# Substitutions in an antibody Fv against an excisionase family DNA binding protein

The target, from Pseudomonadota: MGTLVTVDINGAADMMKVHPKTILDLIRDGVLPAARIGRAYVLLSKDVLDYVQQQITNQTAERLAIQGRQIRPPDKRPRRTRRSPPNL

The starting Fv: VH: QVQLVQSGAEVKKPGASVKVSCKGSGYSIANDSIHWVRQAPGQRLEWIGEIDTESGITYYNQKFKGRVTLTVDISASTAYMELSSLRSEDTAVYYCARFLPRFIPRDQQEVWGQGTLVTVSS VL: DVVMTQSPLSLPVTPGEPASISCRSSQSLVNIFGKNSLNWYLQKPGQSPQLLIYGASNRASGVPDRFSGSGSGTDFTLKISRVEAEDVGVYYCMQNLELPYTFGQGTKVEIK

Folding the sequences together gives this model.
Amino acid sequence: MGTLVTVDINGAADMMKVHPKTILDLIRDGVLPAARIGRAYVLLSKDVLDYVQQQITNQTAERLAIQGRQIRPPDKRPRRTRRSPPNL
Amino acid sequence: QVQLVQSGAEVKKPGASVKVSCKGSGYSIANDSIHWVRQAPGQRLEWIGEIDTESGITYYNQKFKGRVTLTVDISASTAYMELSSLRSEDTAVYYCARFLPRFIPRDQQEVWGQGTLVTVSS
Amino acid sequence: DVVMTQSPLSLPVTPGEPASISCRSSQSLVNIFGKNSLNWYLQKPGQSPQLLIYGASNRASGVPDRFSGSGSGTDFTLKISRVEAEDVGVYYCMQNLELPYTFGQGTKVEIK
Repeated sequence: MGTLVTVDINGAADMMKVHPKTILDLIRDGVLPAARIGRAYVLLSKDVLDYVQQQITNQTAERLAIQGRQIRPPDKRPRRTRRSPPNL
Repeated sequence: QVQLVQSGAEVKKPGASVKVSCKGSGYSIANDSIHWVRQAPGQRLEWIGEIDTESGITYYNQKFKGRVTLTVDISASTAYMELSSLRSEDTAVYYCARFLPRFIPRDQQEVWGQGTLVTVSS
Repeated sequence: DVVMTQSPLSLPVTPGEPASISCRSSQSLVNIFGKNSLNWYLQKPGQSPQLLIYGASNRASGVPDRFSGSGSGTDFTLKISRVEAEDVGVYYCMQNLELPYTFGQGTKVEIK
């Protein structure tokens, strides 16, 4: 792909699996870059995919952080003066 | 300061159309999203639709599909809602509003028009 | 459509006492940013609705701090820590997660 393929609101909505209204709101809120050329909003497919990648990365990290808080292994080993290492 | 000023009350017969205006005062609506909401007497608020004033893109509550048309005249800083094939159940106060941004709130106030009573009676 | 259900529908209060209003949605209101797509409005007698709370818990500009919102997912609460005479009116929750945007039935708060 490496090219600057353009999409309209419906194309971006298909790429993101959301309603086209969500795309319009993301444009208006300044989240997705777009331009008006003629009557329509035009987006670069790269920018849409970059946003999707950002969401994948952020939500995966948050999911893992939540799991770590919920199932963090207890560190119940006593804090003691360190014994001589086992020969080992 | 920033206001939305609506046209006056209307009395219509069933089957007619009504066009309510919503003028931005103290600002231009040129880069905005104008929503329309109605409230029948003693009933809950009901979202009708919205228009993106920059592009003219509209979204409608499917309940009103085919009967409602939202438009904007940027030079007059005025949005319009036209409702056709009126029925007695369309008797309501009709509001226009500028909602806060949906996802990234800004330091703005949400603005509502004063409301326009539309009465449909035979 | 997302159904928004409020309780109670009528809430007589004594000035100075707290008030609490519940709103439940027929589906989760969590948006793509993990935020709740839930607003609270007050419609005072004879006036247009005014926004009190957006995103379930954020007070709109100019709203007194006696108003607070909480909850997540499908269950939300508006609290008024000490009701004042000017707080009378009908309170509505609204979802803006998906079209059509929908409102609750309203909760009429009045001074007894």

Residues are numbered sequentially along each chain, not by an antibody scheme. Every structure and binding outcome here is computed, and none is measured.

The site is largely helical. Target K21, D25, R28 and D29 offer charges, alongside the hydrophobic surfaces of L24, L26, V31, Y41 and Y51. The binder's CDR-H2 lies against target L24, R28 and Y41, its CDR-H3 against D25 and D29, and its light-chain loops against K21, L26 and Y51. Each trial modifies the baseline, meaning the best design so far.

## Trial 1: heavy-chain I57K and P101T, light-chain L97A

This variant greatly underperforms the starting design in silico. Heavy-chain I57 originally rests against target L24 and Y41, heavy-chain P101 grazes D29, and light-chain L97 has no stable contact. The variant cannot be placed reliably, so its contacts are unknown, though lysine's charge may suit that hydrophobic patch poorly.

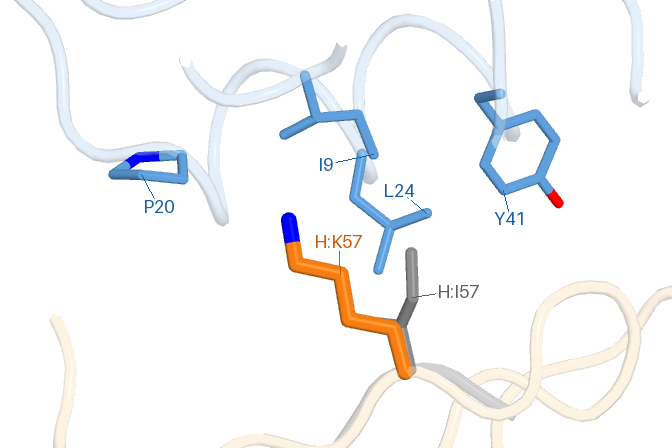
Heavy-chain I57K overlaid on the earlier pose near target I9, P20, L24 and Y41, with the old side chain gray, the new one orange and target residues blue. Each close-up shows one of several predicted models, with close polar atoms joined by dashes; the text goes by what most predictions agree on, which may be fewer bonds.

## Trial 2: heavy-chain S33L, D52S and Y59R

These substitutions underperform by a wide margin in silico. In the baseline, heavy-chain S33 and D52 both meet target R28, the latter through a salt bridge, while heavy-chain Y59 covers H19, K21 and L24. No dependable pose emerges, but serine cannot replace the aspartate's charge, which may contribute.

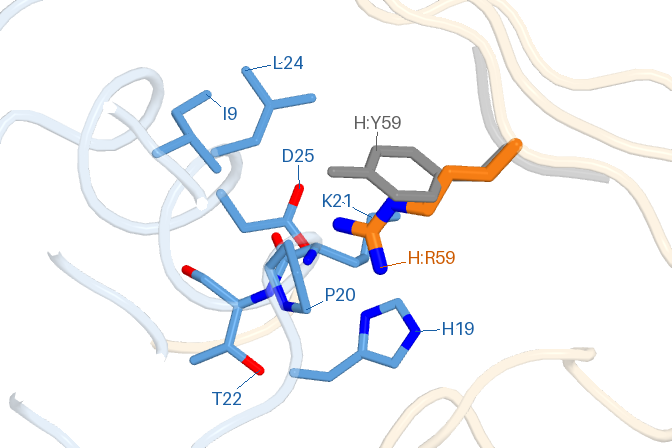
Heavy-chain Y59R overlaid on the earlier pose near target H19, K21 and L24.

## Trial 3: heavy-chain N31Q

In silico, N31Q roughly matches the baseline and is not kept. Both residues hydrogen-bond to target R28 through their backbone, which probably explains why a longer side chain matters little.

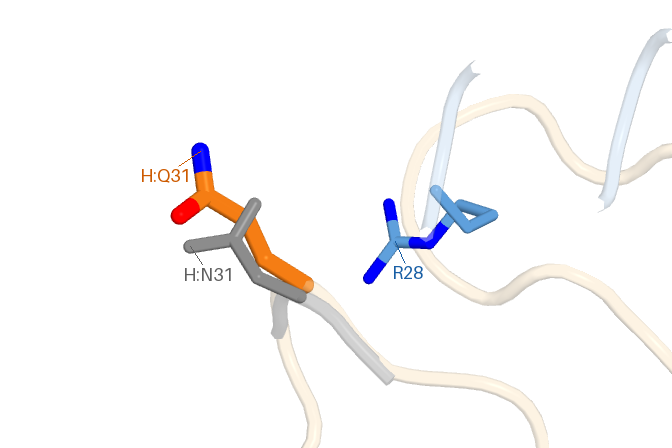
Heavy-chain N31Q beside target R28.

## Trial 4: heavy-chain E50Q, D52F and F103H

The trio underperforms in silico. It removes the acids paired with target K21 and R28, and puts a more polar ring where heavy-chain F103 meets T22, D25 and L26. Any of these could be costly, and the new pose is too uncertain to distinguish them.

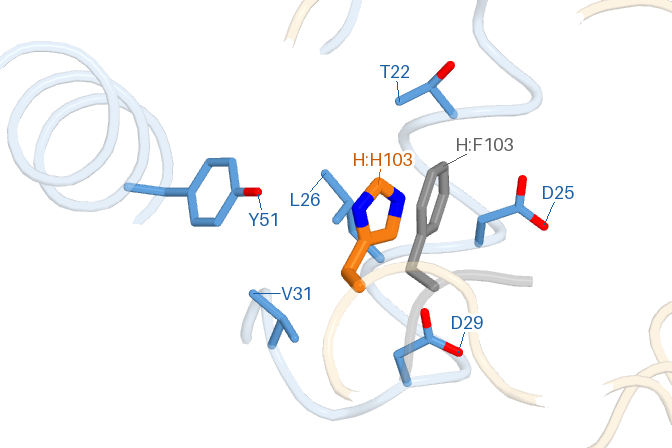
Heavy-chain F103H among target T22, D25, L26 and D29.

## Trial 5: light-chain F33M

F33M outperforms the starting design in silico and becomes the baseline. The CDR-L1 phenylalanine sits against target L26, V31 and Y51, whereas methionine only brushes Y51 and Q55. Heavy-chain Y59 also loses contact with target L24. A flexible side chain may fit more easily, but the contacts do not explain the gain.

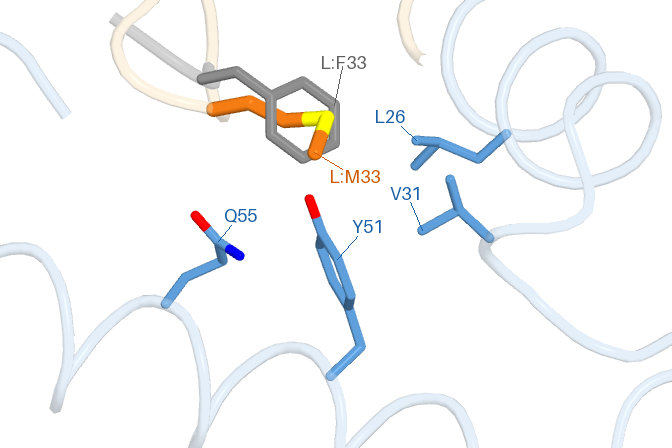
Light-chain F33M near target L26, V31, Y51 and Q55.

## Trial 6: heavy-chain S33T, P101G and I104R

Together these outperform the baseline in silico, and all carry forward. Heavy-chain R104 retains the backbone hydrogen bond to target D29 and the contact with V31, adding a hydrogen bond to the G30 backbone. Heavy-chain positions 33 and 101 still only skim the target.

Elsewhere, heavy-chain E54 settles against target Y41 and light-chain M33 against Y51, while heavy-chain R106 loses its bond to D29. Arginine's long polar reach may help, but its effect is not isolated.

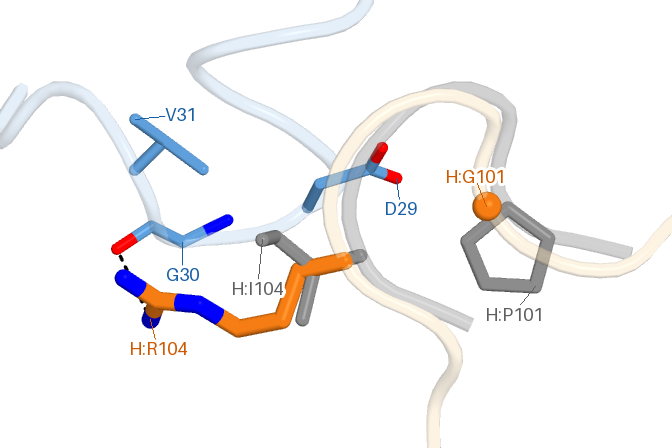
Heavy-chain I104R and P101G beside target D29, G30 and V31.

## Trial 7: heavy-chain D32Y, T33Q and Y59G

The result is a large underperformance in silico. Heavy-chain Y59 lies against target H19 and K21 and hydrogen-bonds to the K21 backbone, and glycine does neither. Heavy-chain D52, E54 and I57 also lose interactions with target Y41. These losses plausibly outweigh a new hydrogen bond from heavy-chain Q33 to target D25, while heavy-chain position 32 stays peripheral.

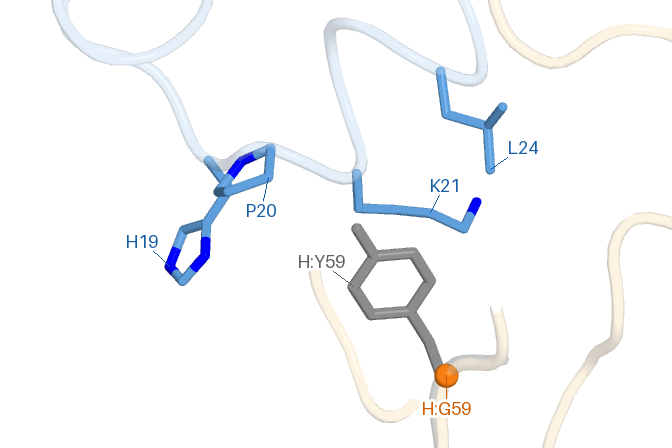
Heavy-chain Y59G near target H19, P20, K21 and L24.

## Trial 8: heavy-chain Y59F and F103V, light-chain I32S

This combination underperforms heavily in silico, and the pose shifts. Lacking a hydroxyl, heavy-chain F59 loses the bond to the target K21 backbone. Heavy-chain V103 contacts target D29 and V31 but gives up T22, and light-chain S32 trades diffuse contacts for a backbone hydrogen bond to Q59. The lost hydroxyl or the lost ring may help to position the binder.

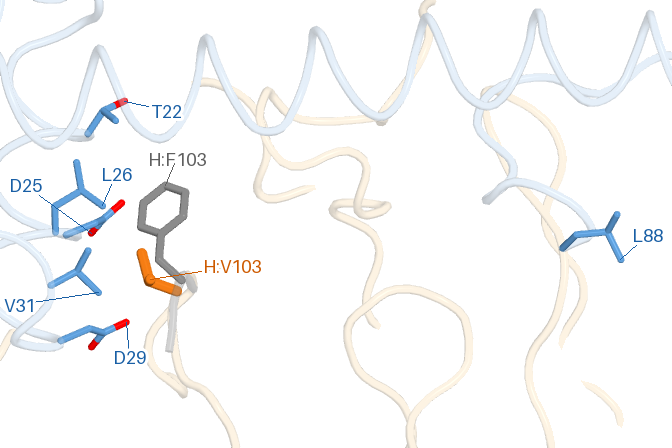
Heavy-chain F103V among target T22, D25, L26, D29 and V31.

## Trial 9: heavy-chain Y59I and G101L, light-chain L99F

In silico, the variant greatly underperforms. Heavy-chain I59 still meets target H19 and K21 but lacks tyrosine's hydrogen bond. Light-chain F99 adds contact with target H19, and heavy-chain L101 presses against D29. The pose moves, breaking hydrogen bonds to target R28, R36 and Y41, so the added hydrophobic contact apparently fails to compensate.

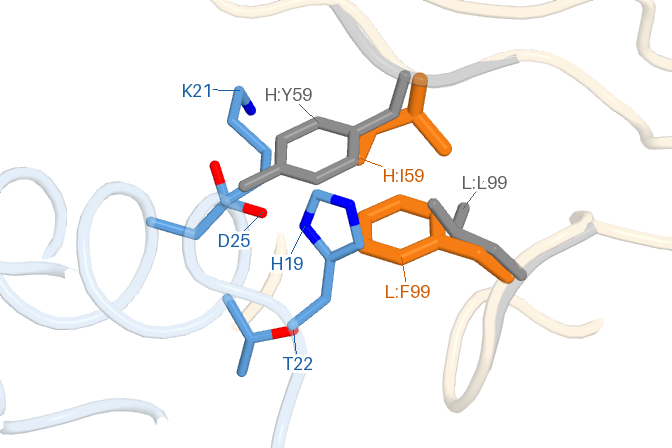
Heavy-chain Y59I and light-chain L99F near target H19, K21, T22 and D25, with the old binder overlaid on the new pose.

## Trial 10: heavy-chain R106H, light-chain Q27M and L99Y

These changes underperform sharply in silico. Light-chain Y99 keeps leucine's contact with target K21 and adds a hydrogen bond, while neither other new residue engages steadily. However, heavy-chain R104 loses its bond to target G30, and light-chain M33 leaves Y51. The larger ring might disturb the fit, though the cause is unresolved.

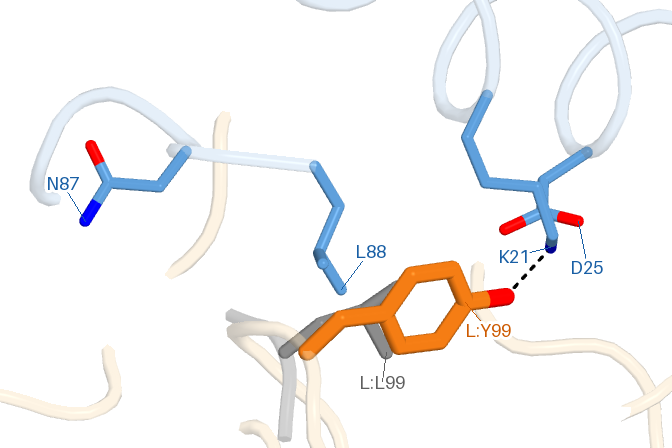
Light-chain L99Y near target K21 and D25.

## Trial 11: heavy-chain G101P and R102G, light-chain E98Q

This set underperforms in silico. Heavy-chain G102 preserves the backbone bond to target D29 but loses arginine's salt bridge with D25, a likely cost. Heavy-chain P101 moves against target D29 as heavy-chain R104 loses its bond there. Light-chain position 98 has no lasting contact in either form.

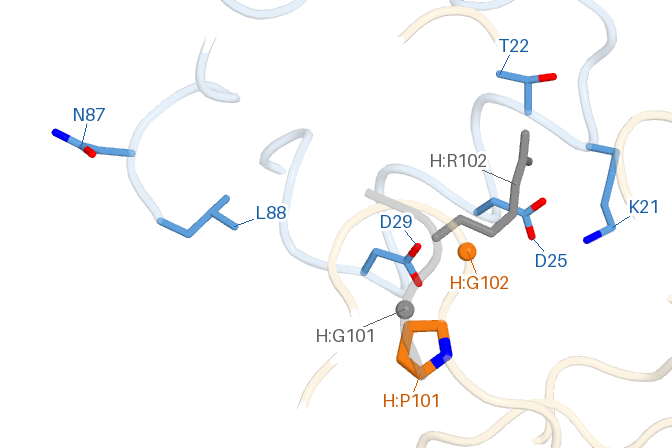
Heavy-chain R102G and G101P near target K21, T22, D25 and D29.

## Trial 12: light-chain L99Q

On its own, L99Q underperforms in silico. Glutamine still touches target K21, but heavy-chain I57 loses Y41 and light-chain M33 loses V31 and Y51. Leucine may better suit the hydrocarbon stem of lysine, helping seat the rest of the interface.

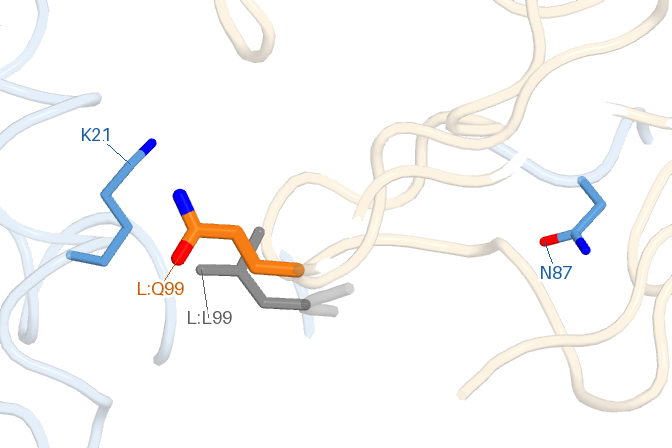
Light-chain L99Q beside target K21 and N87.

## Trial 13: heavy-chain T33S and R104I, light-chain M33F

Restoring these starting residues gives a design that greatly underperforms in silico. Heavy-chain I104 lacks the bond to target G30, and heavy-chain S33 loses a faint contact with R28. Light-chain F33 touches more target residues than methionine, adding L26 and Q55. As in trial 5, broader contact need not improve predicted binding.

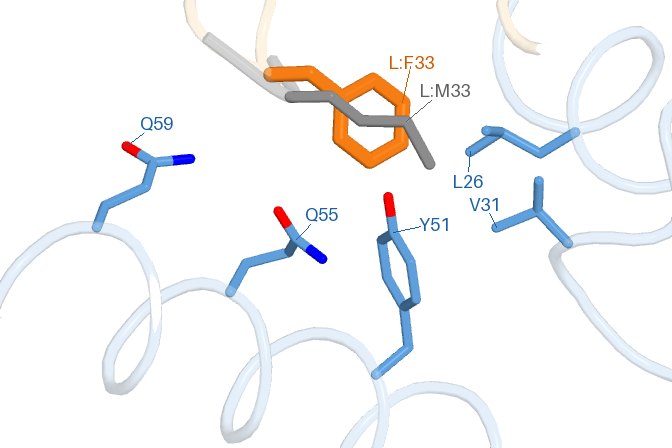
Light-chain M33F near target L26, V31, Y51 and Q55.

## Trial 14: heavy-chain G101A and R106N, light-chain L97I

The variant performs about level in silico, so the baseline stays. Heavy-chain A101 gains closer contact with target D29, while heavy-chain R104 loses its backbone bond to it. The other substitutions remove only glancing contacts, suggesting some tolerance at those positions.

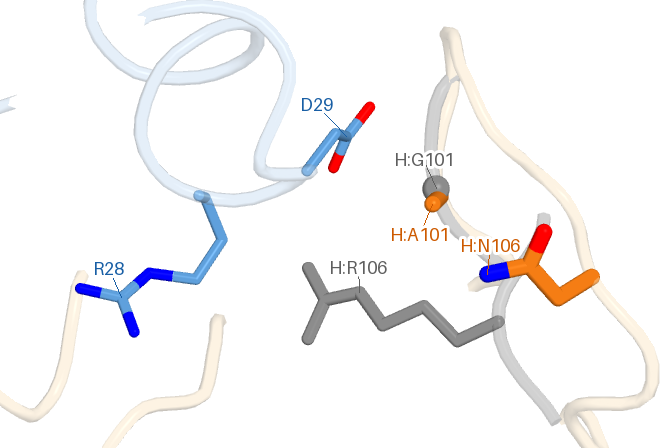
Heavy-chain R106N and G101A beside target R28 and D29.

## Trial 15: heavy-chain G101K, light-chain I32W and E98Q

This design outperforms the baseline in silico and replaces it. Where light-chain I32 skims several target residues, tryptophan rests its broad ring against Y51 and Q55. Heavy-chain K101 lies against target D29 without a modelled salt bridge, and light-chain Q98 has no steady contact.

Heavy-chain R102 gains a hydrogen bond to target T22 and escapes the like charge of K21, although heavy-chain F103 loses T22 and heavy-chain R104 its bond to D29. Firmer packing and reduced repulsion may both contribute, but no single substitution can be credited.

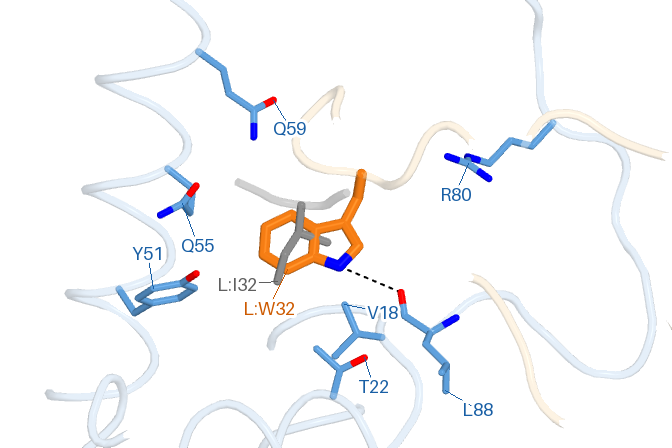
Light-chain I32W near target V18, T22, Y51, Q55 and Q59.

## The final design

The best design comes from trial 15: VH: QVQLVQSGAEVKKPGASVKVSCKGSGYSIANDTIHWVRQAPGQRLEWIGEIDTESGITYYNQKFKGRVTLTVDISASTAYMELSSLRSEDTAVYYCARFLKRFRPRDQQEVWGQGTLVTVSS VL: DVVMTQSPLSLPVTPGEPASISCRSSQSLVNWMGKNSLNWYLQKPGQSPQLLIYGASNRASGVPDRFSGSGSGTDFTLKISRVEAEDVGVYYCMQNLQLPYTFGQGTKVEIK

It carries heavy-chain S33T, P101K and I104R with light-chain I32W, F33M and E98Q. It far outperforms the start in silico, and its interface is predicted with confidence.

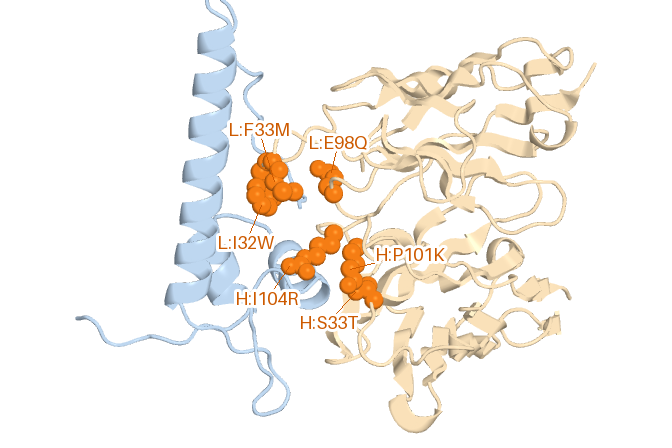
The final complex, with the target pale blue, the binder pale orange and side chains that differ from the start as orange spheres.

## What this target wants from a binder

The predictions favor complementary charges: heavy-chain E50 against target K21, heavy-chain D52 and E54 against R28, and heavy-chain R102 against D25. Around these, they favor hydrophobic heavy-chain I57 over target L24 and Y41, aromatic heavy-chain F103 over D25 and L26, and heavy-chain Y59, which offers K21 both a ring and a hydroxyl. Backbone hydrogen bonds from CDR-H3 hold target D29.

On the light chain, single substitutions support methionine over phenylalanine at 33 and leucine over glutamine at 99. Light-chain tryptophan at 32 and long basic residues at heavy-chain 101 and 104 are favored only as parts of combinations.

Grouped changes argue, less directly, against removing the salt bridges, putting a charge at heavy-chain 57, replacing heavy-chain Y59 or F103, or placing an aromatic ring at light-chain 99. A new local contact is best judged alongside whatever the rest of the modelled interface loses.